Substitutions in a minibinder against TerB

Target, the Bacteroidales tellurite resistance protein TerB or a domain of it: MIKQDFLLVQIEELAKKLAKLLKKKETPGSNTDTLADDCYKDIHLSLQEVQNATAEELTEKVPDWELLELLVKLMLADDRINTDRQQIEKAQQLLYFVQERDRTYSFDRIALAESIRSLLTE

Starting binder, 81 residues: MSESRRSRRRRIFKALRFMILKDLFKILIQRYPERFKGGDGPSKEEVIEEGAEYVREYFEDDDDDKEEFKEIFKKYFKQYQ

Computed backbone of the complex, before any changes:
Amino acid sequence: MIKQDFLLVQIEELAKKLAKLLKKKETPGSNTDTLADDCYKDIHLSLQEVQNATAEELTEKVPDWELLELLVKLMLADDRINTDRQQIEKAQQLLYFVQERDRTYSFDRIALAESIRSLLTE
Amino acid sequence: MSESRRSRRRRIFKALRFMILKDLFKILIQRYPERFKGGDGPSKEEVIEEGAEYVREYFEDDDDDKEEFKEIFKKYFKQYQ
């Protein structure tokens, strides 16, 4: 196995957990905090580290742009984050860093930017 | 939280999940080419079906969810080629 395979496994596992979290959010009254904590743990972070770090610091801790993009989505899905304007702004800054690392045109990244903008205008 | 705000957030969360599922299909094709290839290469329909079934099994979801996954994957597969 090569290092590339290990990174792809990490991305796959995090994506599966986050997709499961977002499915669970469709059920009223469900609590997704434990799933979110498991997601952060997969990328060697905690909620507190995400909340206290700057966007630049998070980019240094998560240098792979695919994992960083998943972190952005995780932050938007985590109710402990997505109810705090400063944390949503941090997610927006992280998305900017993702776009610097992957300059390909992406409909999904445009939609992600629009979702962040919508949350910021609530 | 207003009903309008709550409805907007539900749509955002659904969109996030759809994006992630599309990315997951891309990863599955790259990681498991033998599962998604047959003969000289899998037909479009075979790739869509296998990918949707793989995701359904992981989430233990019903047939309605599987049809949703197939629609997402069809959109991605057009872009992938």

The site is a largely helical surface where nonpolar target residues such as Ala15, Leu18 and Leu22 lie among lysines and acidic side chains. The binder lays its first helix across it, with further contacts from the second and third. All structures and binding effects here come from computation, not measurement.

Each candidate is compared with the parent, the best design so far. Substituted residues are the binder's, and the partners they touch are the target's.

1. Leucine 24, in the first helix, rests against Glu12 and Lys16. Would changing it to isoleucine improve the binder? Probably, yes. Ile24 touches Ala15 and Lys16, while the binder's Ile20 gains Ala19 and its Tyr54 hydrogen-bonds to Lys16. The branch near the backbone may fit this spot more closely. This candidate becomes the parent.

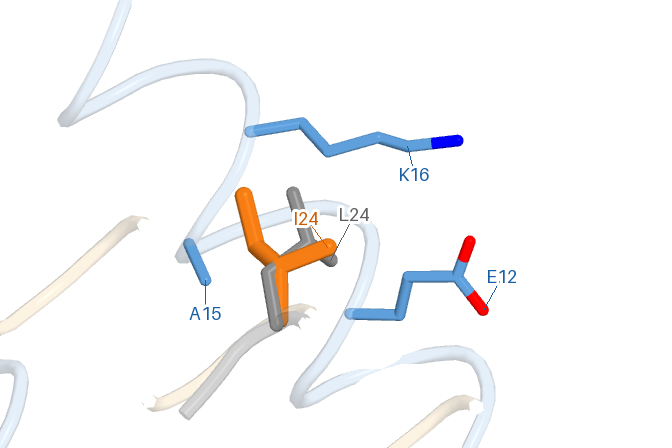
Leucine 24 to isoleucine near Glu12, Ala15 and Lys16, with the old side chain gray, the new one orange and target residues blue. Each close-up shows one of several predicted models, with close polar atoms joined by dashes; only those that persist from model to model count as bonds in the text.

2. Phenylalanine 13, in the first helix, touches Leu22 and Lys25. Is phenylalanine 13 to tyrosine better, worse or a tie? Worse, by prediction. Tyr13 keeps both partners and adds a hydrogen bond to Asn82, so the contacts do not explain the loss.

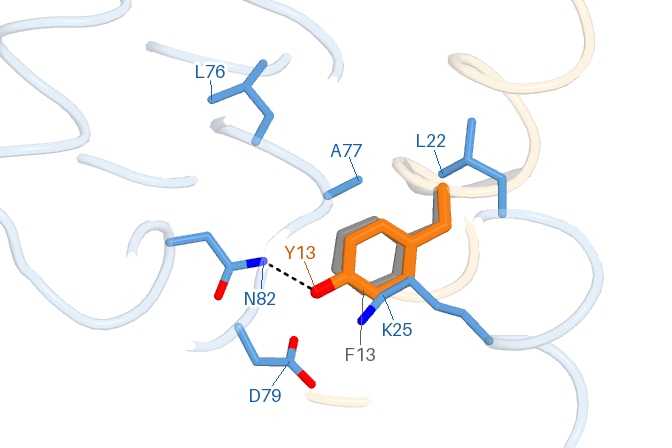
Phenylalanine 13 to tyrosine near Leu22, Lys25 and Asn82.

3. Arginine 17 (first helix) touches Leu22 and the like-charged Lys23; tyrosine 58 (second helix) touches Lys16. True or false: changing both to phenylalanine weakens predicted binding. False; it is roughly equal. Phe17 covers Ala19, Leu22 and Lys23, and Phe58 adds Lys20. Losses elsewhere, including the salt bridge from the binder's Arg8 to Glu122, may offset these gains.

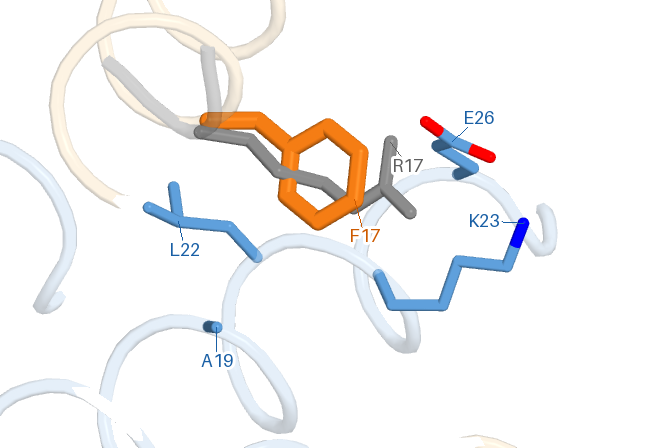
Arginine 17 to phenylalanine near Ala19, Leu22 and Lys23.

4. Isoleucine 20, in the first helix, meets Ala15, Leu18, Ala19 and Lys73. Is isoleucine 20 to valine enhancing, neutral or detrimental for predicted affinity? Neutral. Val20 loses Lys73 but keeps the nonpolar partners, which apparently suffice. The binder's Arg17 gains a salt bridge to Glu26.

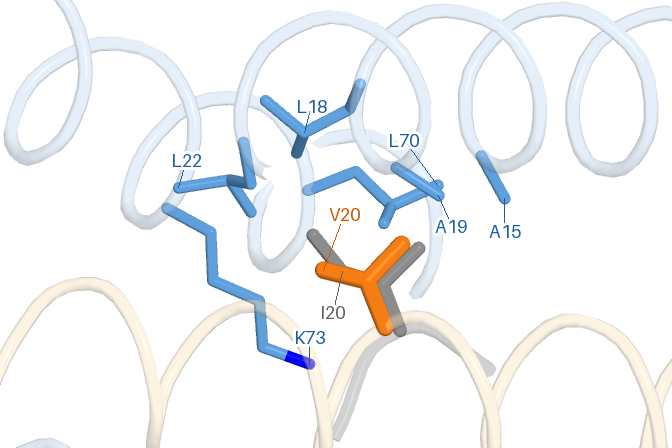
Isoleucine 20 to valine near Ala15, Leu18, Ala19 and Lys73.

5. In the first helix, arginine 17 lies against Leu22 and Lys23, and lysine 22 forms a salt bridge with Asp108. Are arginine 17 to glutamine and lysine 22 to tyrosine likely to reinforce the interaction? No, they likely undermine it. Gln17 hydrogen-bonds to Glu26 and the Leu22 backbone but leaves Lys23, while Tyr22 touches Asp108 without a charge to pair with it. Either change could be responsible.

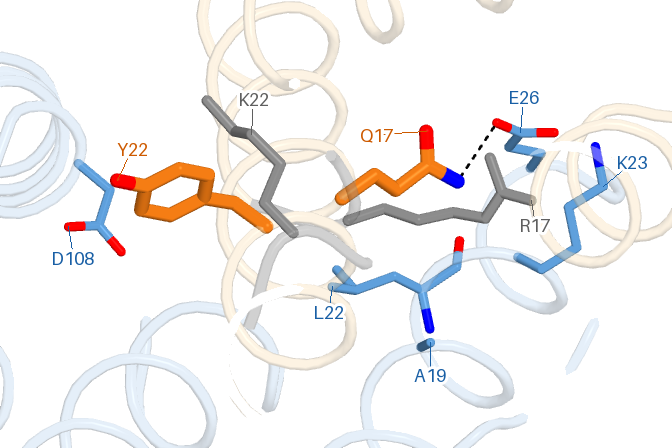
Arginine 17 to glutamine and lysine 22 to tyrosine near Leu22, Glu26 and Asp108.

6. Late in the first helix, isoleucine 27 touches Ile11 and Glu12, and arginine 31 touches Leu8 and pairs with Glu12. Would isoleucine 27 to leucine with arginine 31 to tyrosine help? Probably not; the model looks worse. Leu27 loses Ile11 and Tyr31 loses the salt bridge, and both losses may matter.

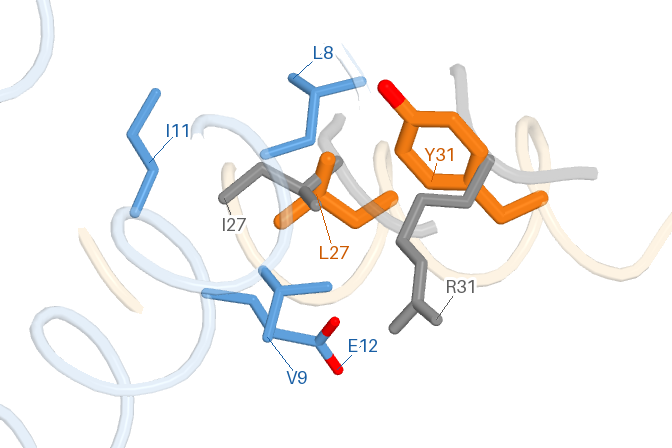
Isoleucine 27 to leucine and arginine 31 to tyrosine near Leu8, Ile11 and Glu12.

7. Lysine 22 pairs with Asp108, and isoleucine 24 sits against Ala15 and Lys16. Is lysine 22 to arginine with isoleucine 24 to tryptophan better, worse or a tie? The prediction is worse. Arg22 keeps the salt bridge, but Trp24 trades both partners for Glu12, and the binder's Met19 and Ile27 lose Leu112 and Ile11, respectively. The bulky ring may unseat the helix, though this pair cannot establish that.

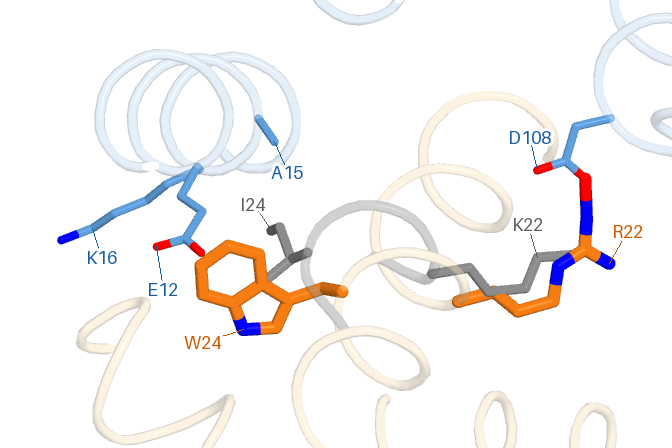
Isoleucine 24 to tryptophan and lysine 22 to arginine near Glu12, Ala15, Lys16 and Asp108.

8. Isoleucine 20 touches Ala15, Leu18, Ala19 and Lys73, and lysine 22 pairs with Asp108. True or false: isoleucine 20 to valine with lysine 22 to arginine loosens predicted binding. False; it tightens. Val20 exchanges Lys73 for Leu22, Arg22 holds Asp108, and new salt bridges join the binder's Arg17 to Glu26 and its Lys26 to Glu66. Since valine alone ties, arginine's broader charged group seems to help, at least alongside Val20. Both substitutions enter the parent.

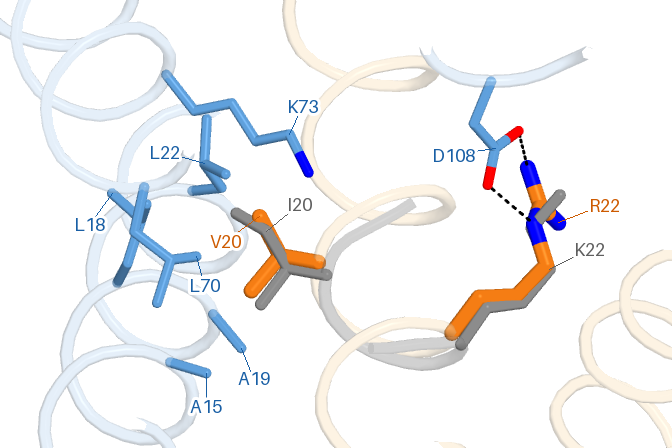
Isoleucine 20 to valine and lysine 22 to arginine near Ala15, Leu18, Leu22 and Asp108.

9. Tyrosine 32, in a loop, grazes Glu12; aspartate 63, in the third helix, has no lasting partner. How do tyrosine 32 to arginine and aspartate 63 to glutamate affect modelled affinity? The effect is neutral. Neither new side chain holds a contact, probably because both lie outside the main interface.

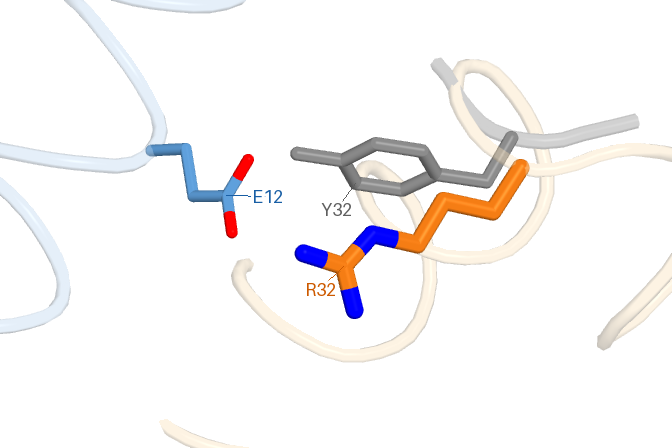
Tyrosine 32 to arginine near Glu12.

10. Tyrosine 32 skims Glu12, and tyrosine 58 lies against Lys16 and Lys20. Are tyrosine 32 to arginine and tyrosine 58 to leucine likely to strengthen the interaction? No, they likely weaken it. Arg32 has no steady partner, and Leu58 keeps both lysines. Because Arg32 is tolerated in candidate 9, suspicion falls on losing the ring, which may cover lysine chains better.

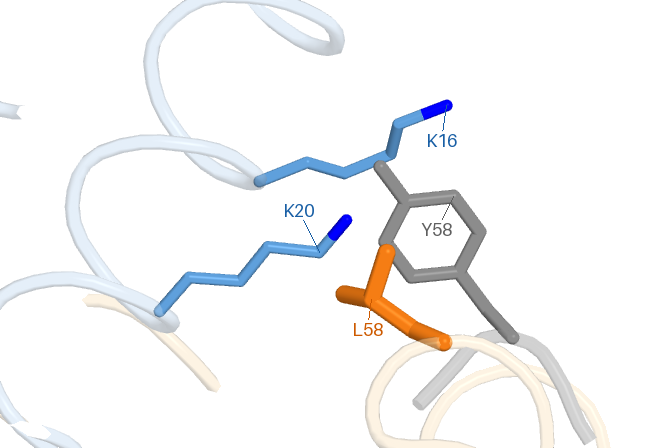
Tyrosine 58 to leucine near Lys16 and Lys20.

11. Arginine 17 now touches Leu22 and Lys23 and pairs with Glu26. Would arginine 17 to alanine make a better binder? Probably not; it looks worse. Ala17 keeps only Leu22. Reach may matter more than charge, since Phe17 also touches Lys23 and is tolerated in candidate 3.

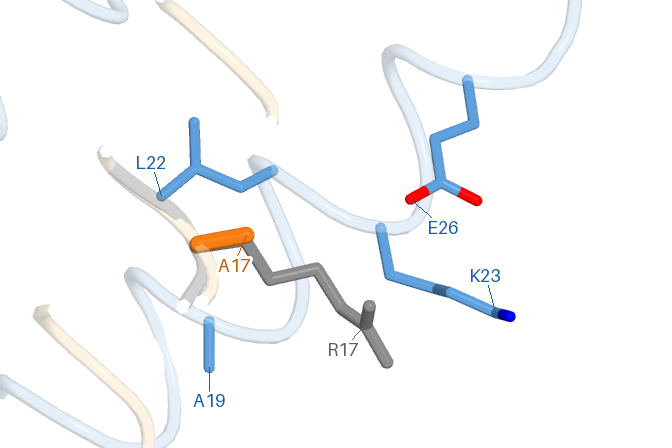
Arginine 17 to alanine near Leu22, Lys23 and Glu26.

12. Arginine 5, early in the first helix, forms a salt bridge with Glu122. Is arginine 5 to glutamine better, worse or a tie? A predicted tie. Gln5 only brushes Glu122, but the binder's Arg8 and Arg9 still pair with it, perhaps making this bridge redundant.

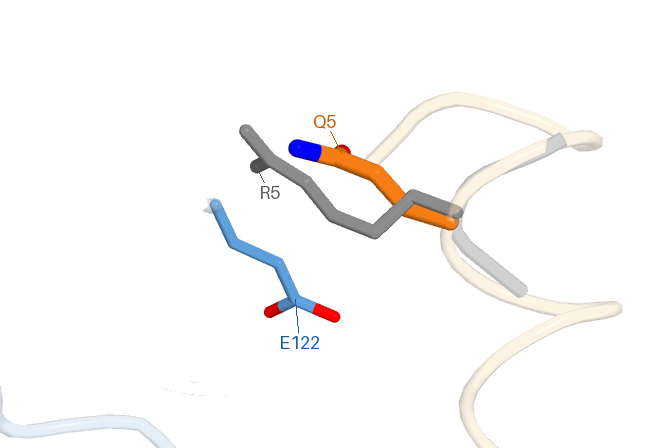
Arginine 5 to glutamine near Glu122.

13. Phenylalanine 59, in the second helix, covers Ala19 and Lys20. True or false: phenylalanine 59 to aspartate lowers predicted affinity. True. Asp59 loses both and makes only a glancing contact with Lys23. Despite the nearby lysines, this patch seems to need nonpolar cover more than negative charge.

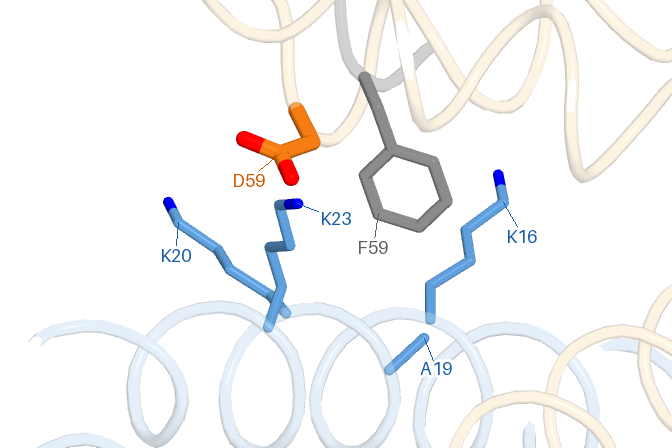
Phenylalanine 59 to aspartate near Ala19, Lys20 and Lys23.

14. Arginine 8, in the first helix, pairs with Glu122. Is arginine 8 to asparagine enhancing, neutral or detrimental? It is computed to be neutral. Asn8 hydrogen-bonds to Ser118 and Glu122, plausibly compensating for the salt bridge.

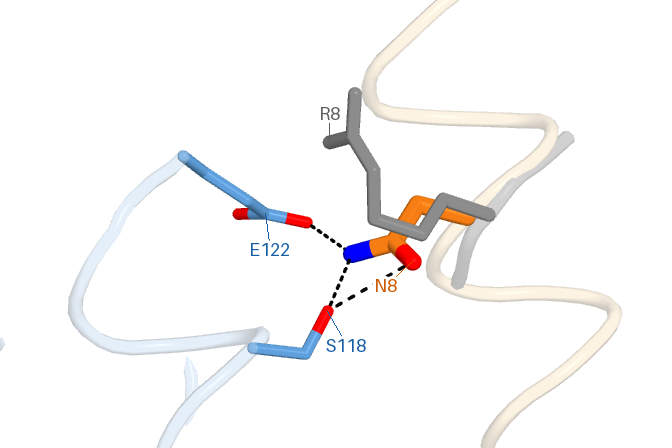
Arginine 8 to asparagine near Ser118 and Glu122.

15. Leucine 28 (first helix) grazes Glu12, and glutamine 79 (third helix) touches Phe107. Are leucine 28 to methionine and glutamine 79 to asparagine likely to reinforce binding? No, they are predicted to undermine it. Met28 has no steady partner and Asn79 still meets Phe107; such small shifts leave the decline unexplained.

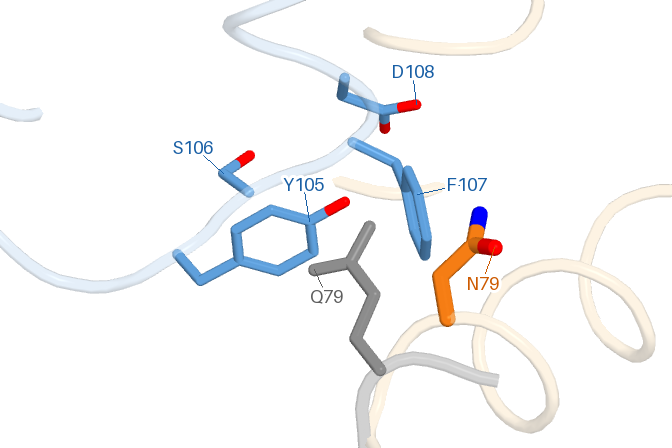
Glutamine 79 to asparagine near Phe107.

16. Lysine 26, in the first helix, pairs with Glu66. Would lysine 26 to arginine improve the binder? Probably not; it looks unchanged. Arg26 makes the same salt bridge, so either positive group appears to serve.

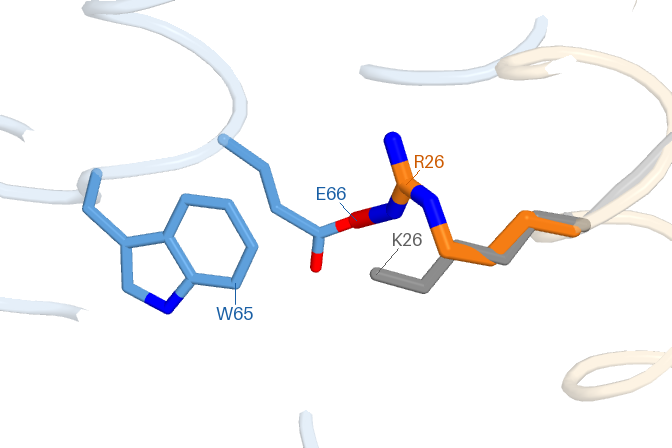
Lysine 26 to arginine near Trp65 and Glu66.

17. Isoleucine 24 contacts Ala15 and Lys16. Is isoleucine 24 to tryptophan, on its own, better, worse or a tie? Worse in the model. Trp24 keeps Lys16 and hydrogen-bonds to Glu12 but loses Ala15, while the binder's Tyr54 loses its bond to Glu12. As with the leucine and the earlier tryptophan, missing Ala15 accompanies a poorer result, suggesting a need for a compact fit.

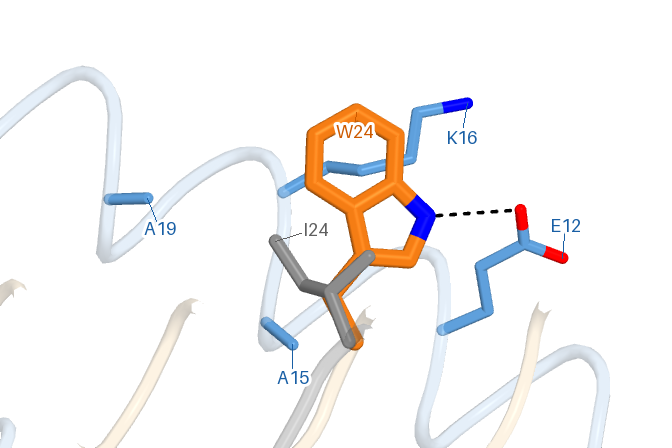
Isoleucine 24 to tryptophan near Glu12, Ala15 and Lys16.

18. Phenylalanine 13 now touches only Lys25. True or false: phenylalanine 13 to tyrosine weakens predicted binding in this parent. False; it is about equal. Tyr13 keeps Lys25 and again hydrogen-bonds to Asn82. That bond brings no gain in either parent, perhaps because it merely replaces bonds to water.

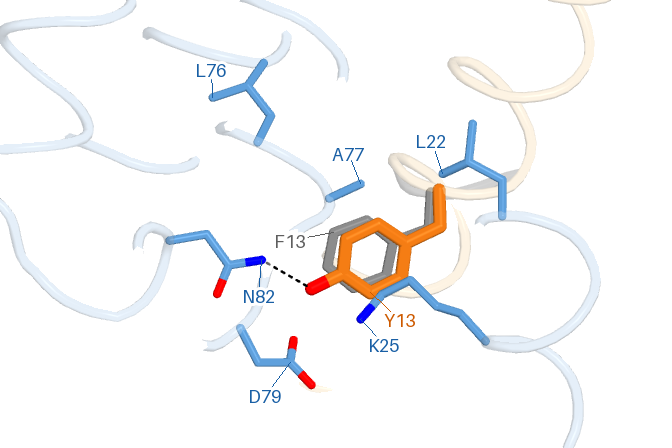
Phenylalanine 13 to tyrosine near Lys25 and Asn82.

19. Glutamine 30, late in the first helix, lightly touches Leu8 and Glu66. Is glutamine 30 to histidine enhancing, neutral or detrimental? Detrimental, by prediction. His30 meets Met1 instead, and the binder's Arg31 loses Val9, which may reflect a disturbed helix end.

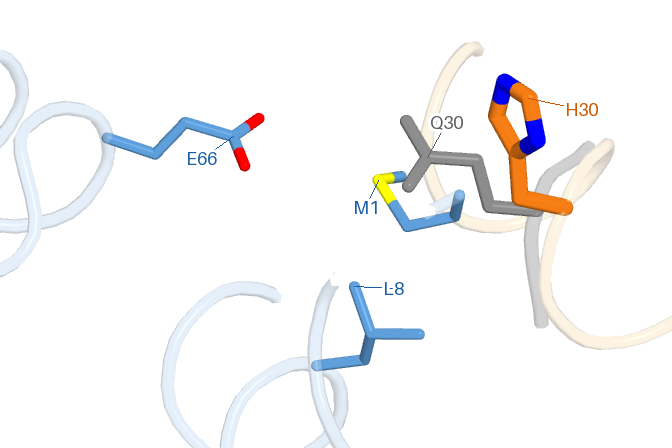
Glutamine 30 to histidine near Met1, Leu8 and Glu66.

The best design is candidate 8, carrying leucine 24 to isoleucine, isoleucine 20 to valine and lysine 22 to arginine. It is predicted to be far better than the start, with a confidently modelled interface.

Final binder: MSESRRSRRRRIFKALRFMVLRDIFKILIQRYPERFKGGDGPSKEEVIEEGAEYVREYFEDDDDDKEEFKEIFKKYFKQYQ

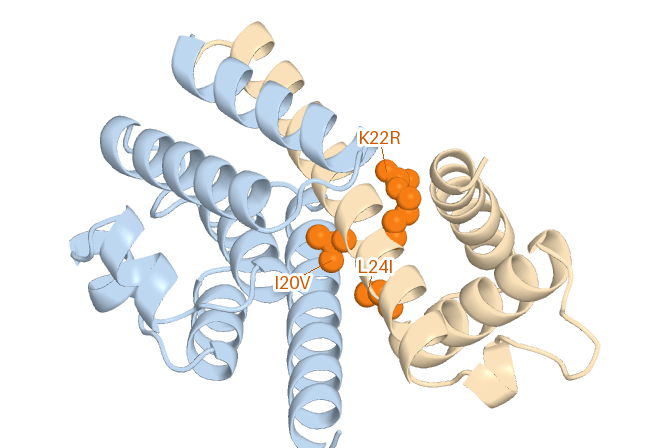
The final complex, target pale blue and binder pale orange, with side chains that differ from the start as orange spheres.

The predictions favor a first helix with compact, branched side chains at binder positions 20 and 24, against the target's Ala15 and its neighbors. The binder's Ile12, Leu16 and Met19 extend this nonpolar face but are never varied. Position 17 seems to need length, and position 13 gains nothing from a hydroxyl. On the second helix, aromatic rings at 58 and 59 appear to suit the target's Lys16, Ala19 and Lys20.

Around this core, the models favor arginine at 22 for Asp108 (with Val20), either lysine or arginine at 26 for Glu66, and keeping the binder's Ile27 and Arg31 together near Ile11 and Glu12. Positions 5 and 8 each tolerate a neutral polar residue. The substitutions to avoid, on these predictions, are tryptophan at 24, alanine at 17, aspartate at 59, histidine at 30 and probably leucine at 58.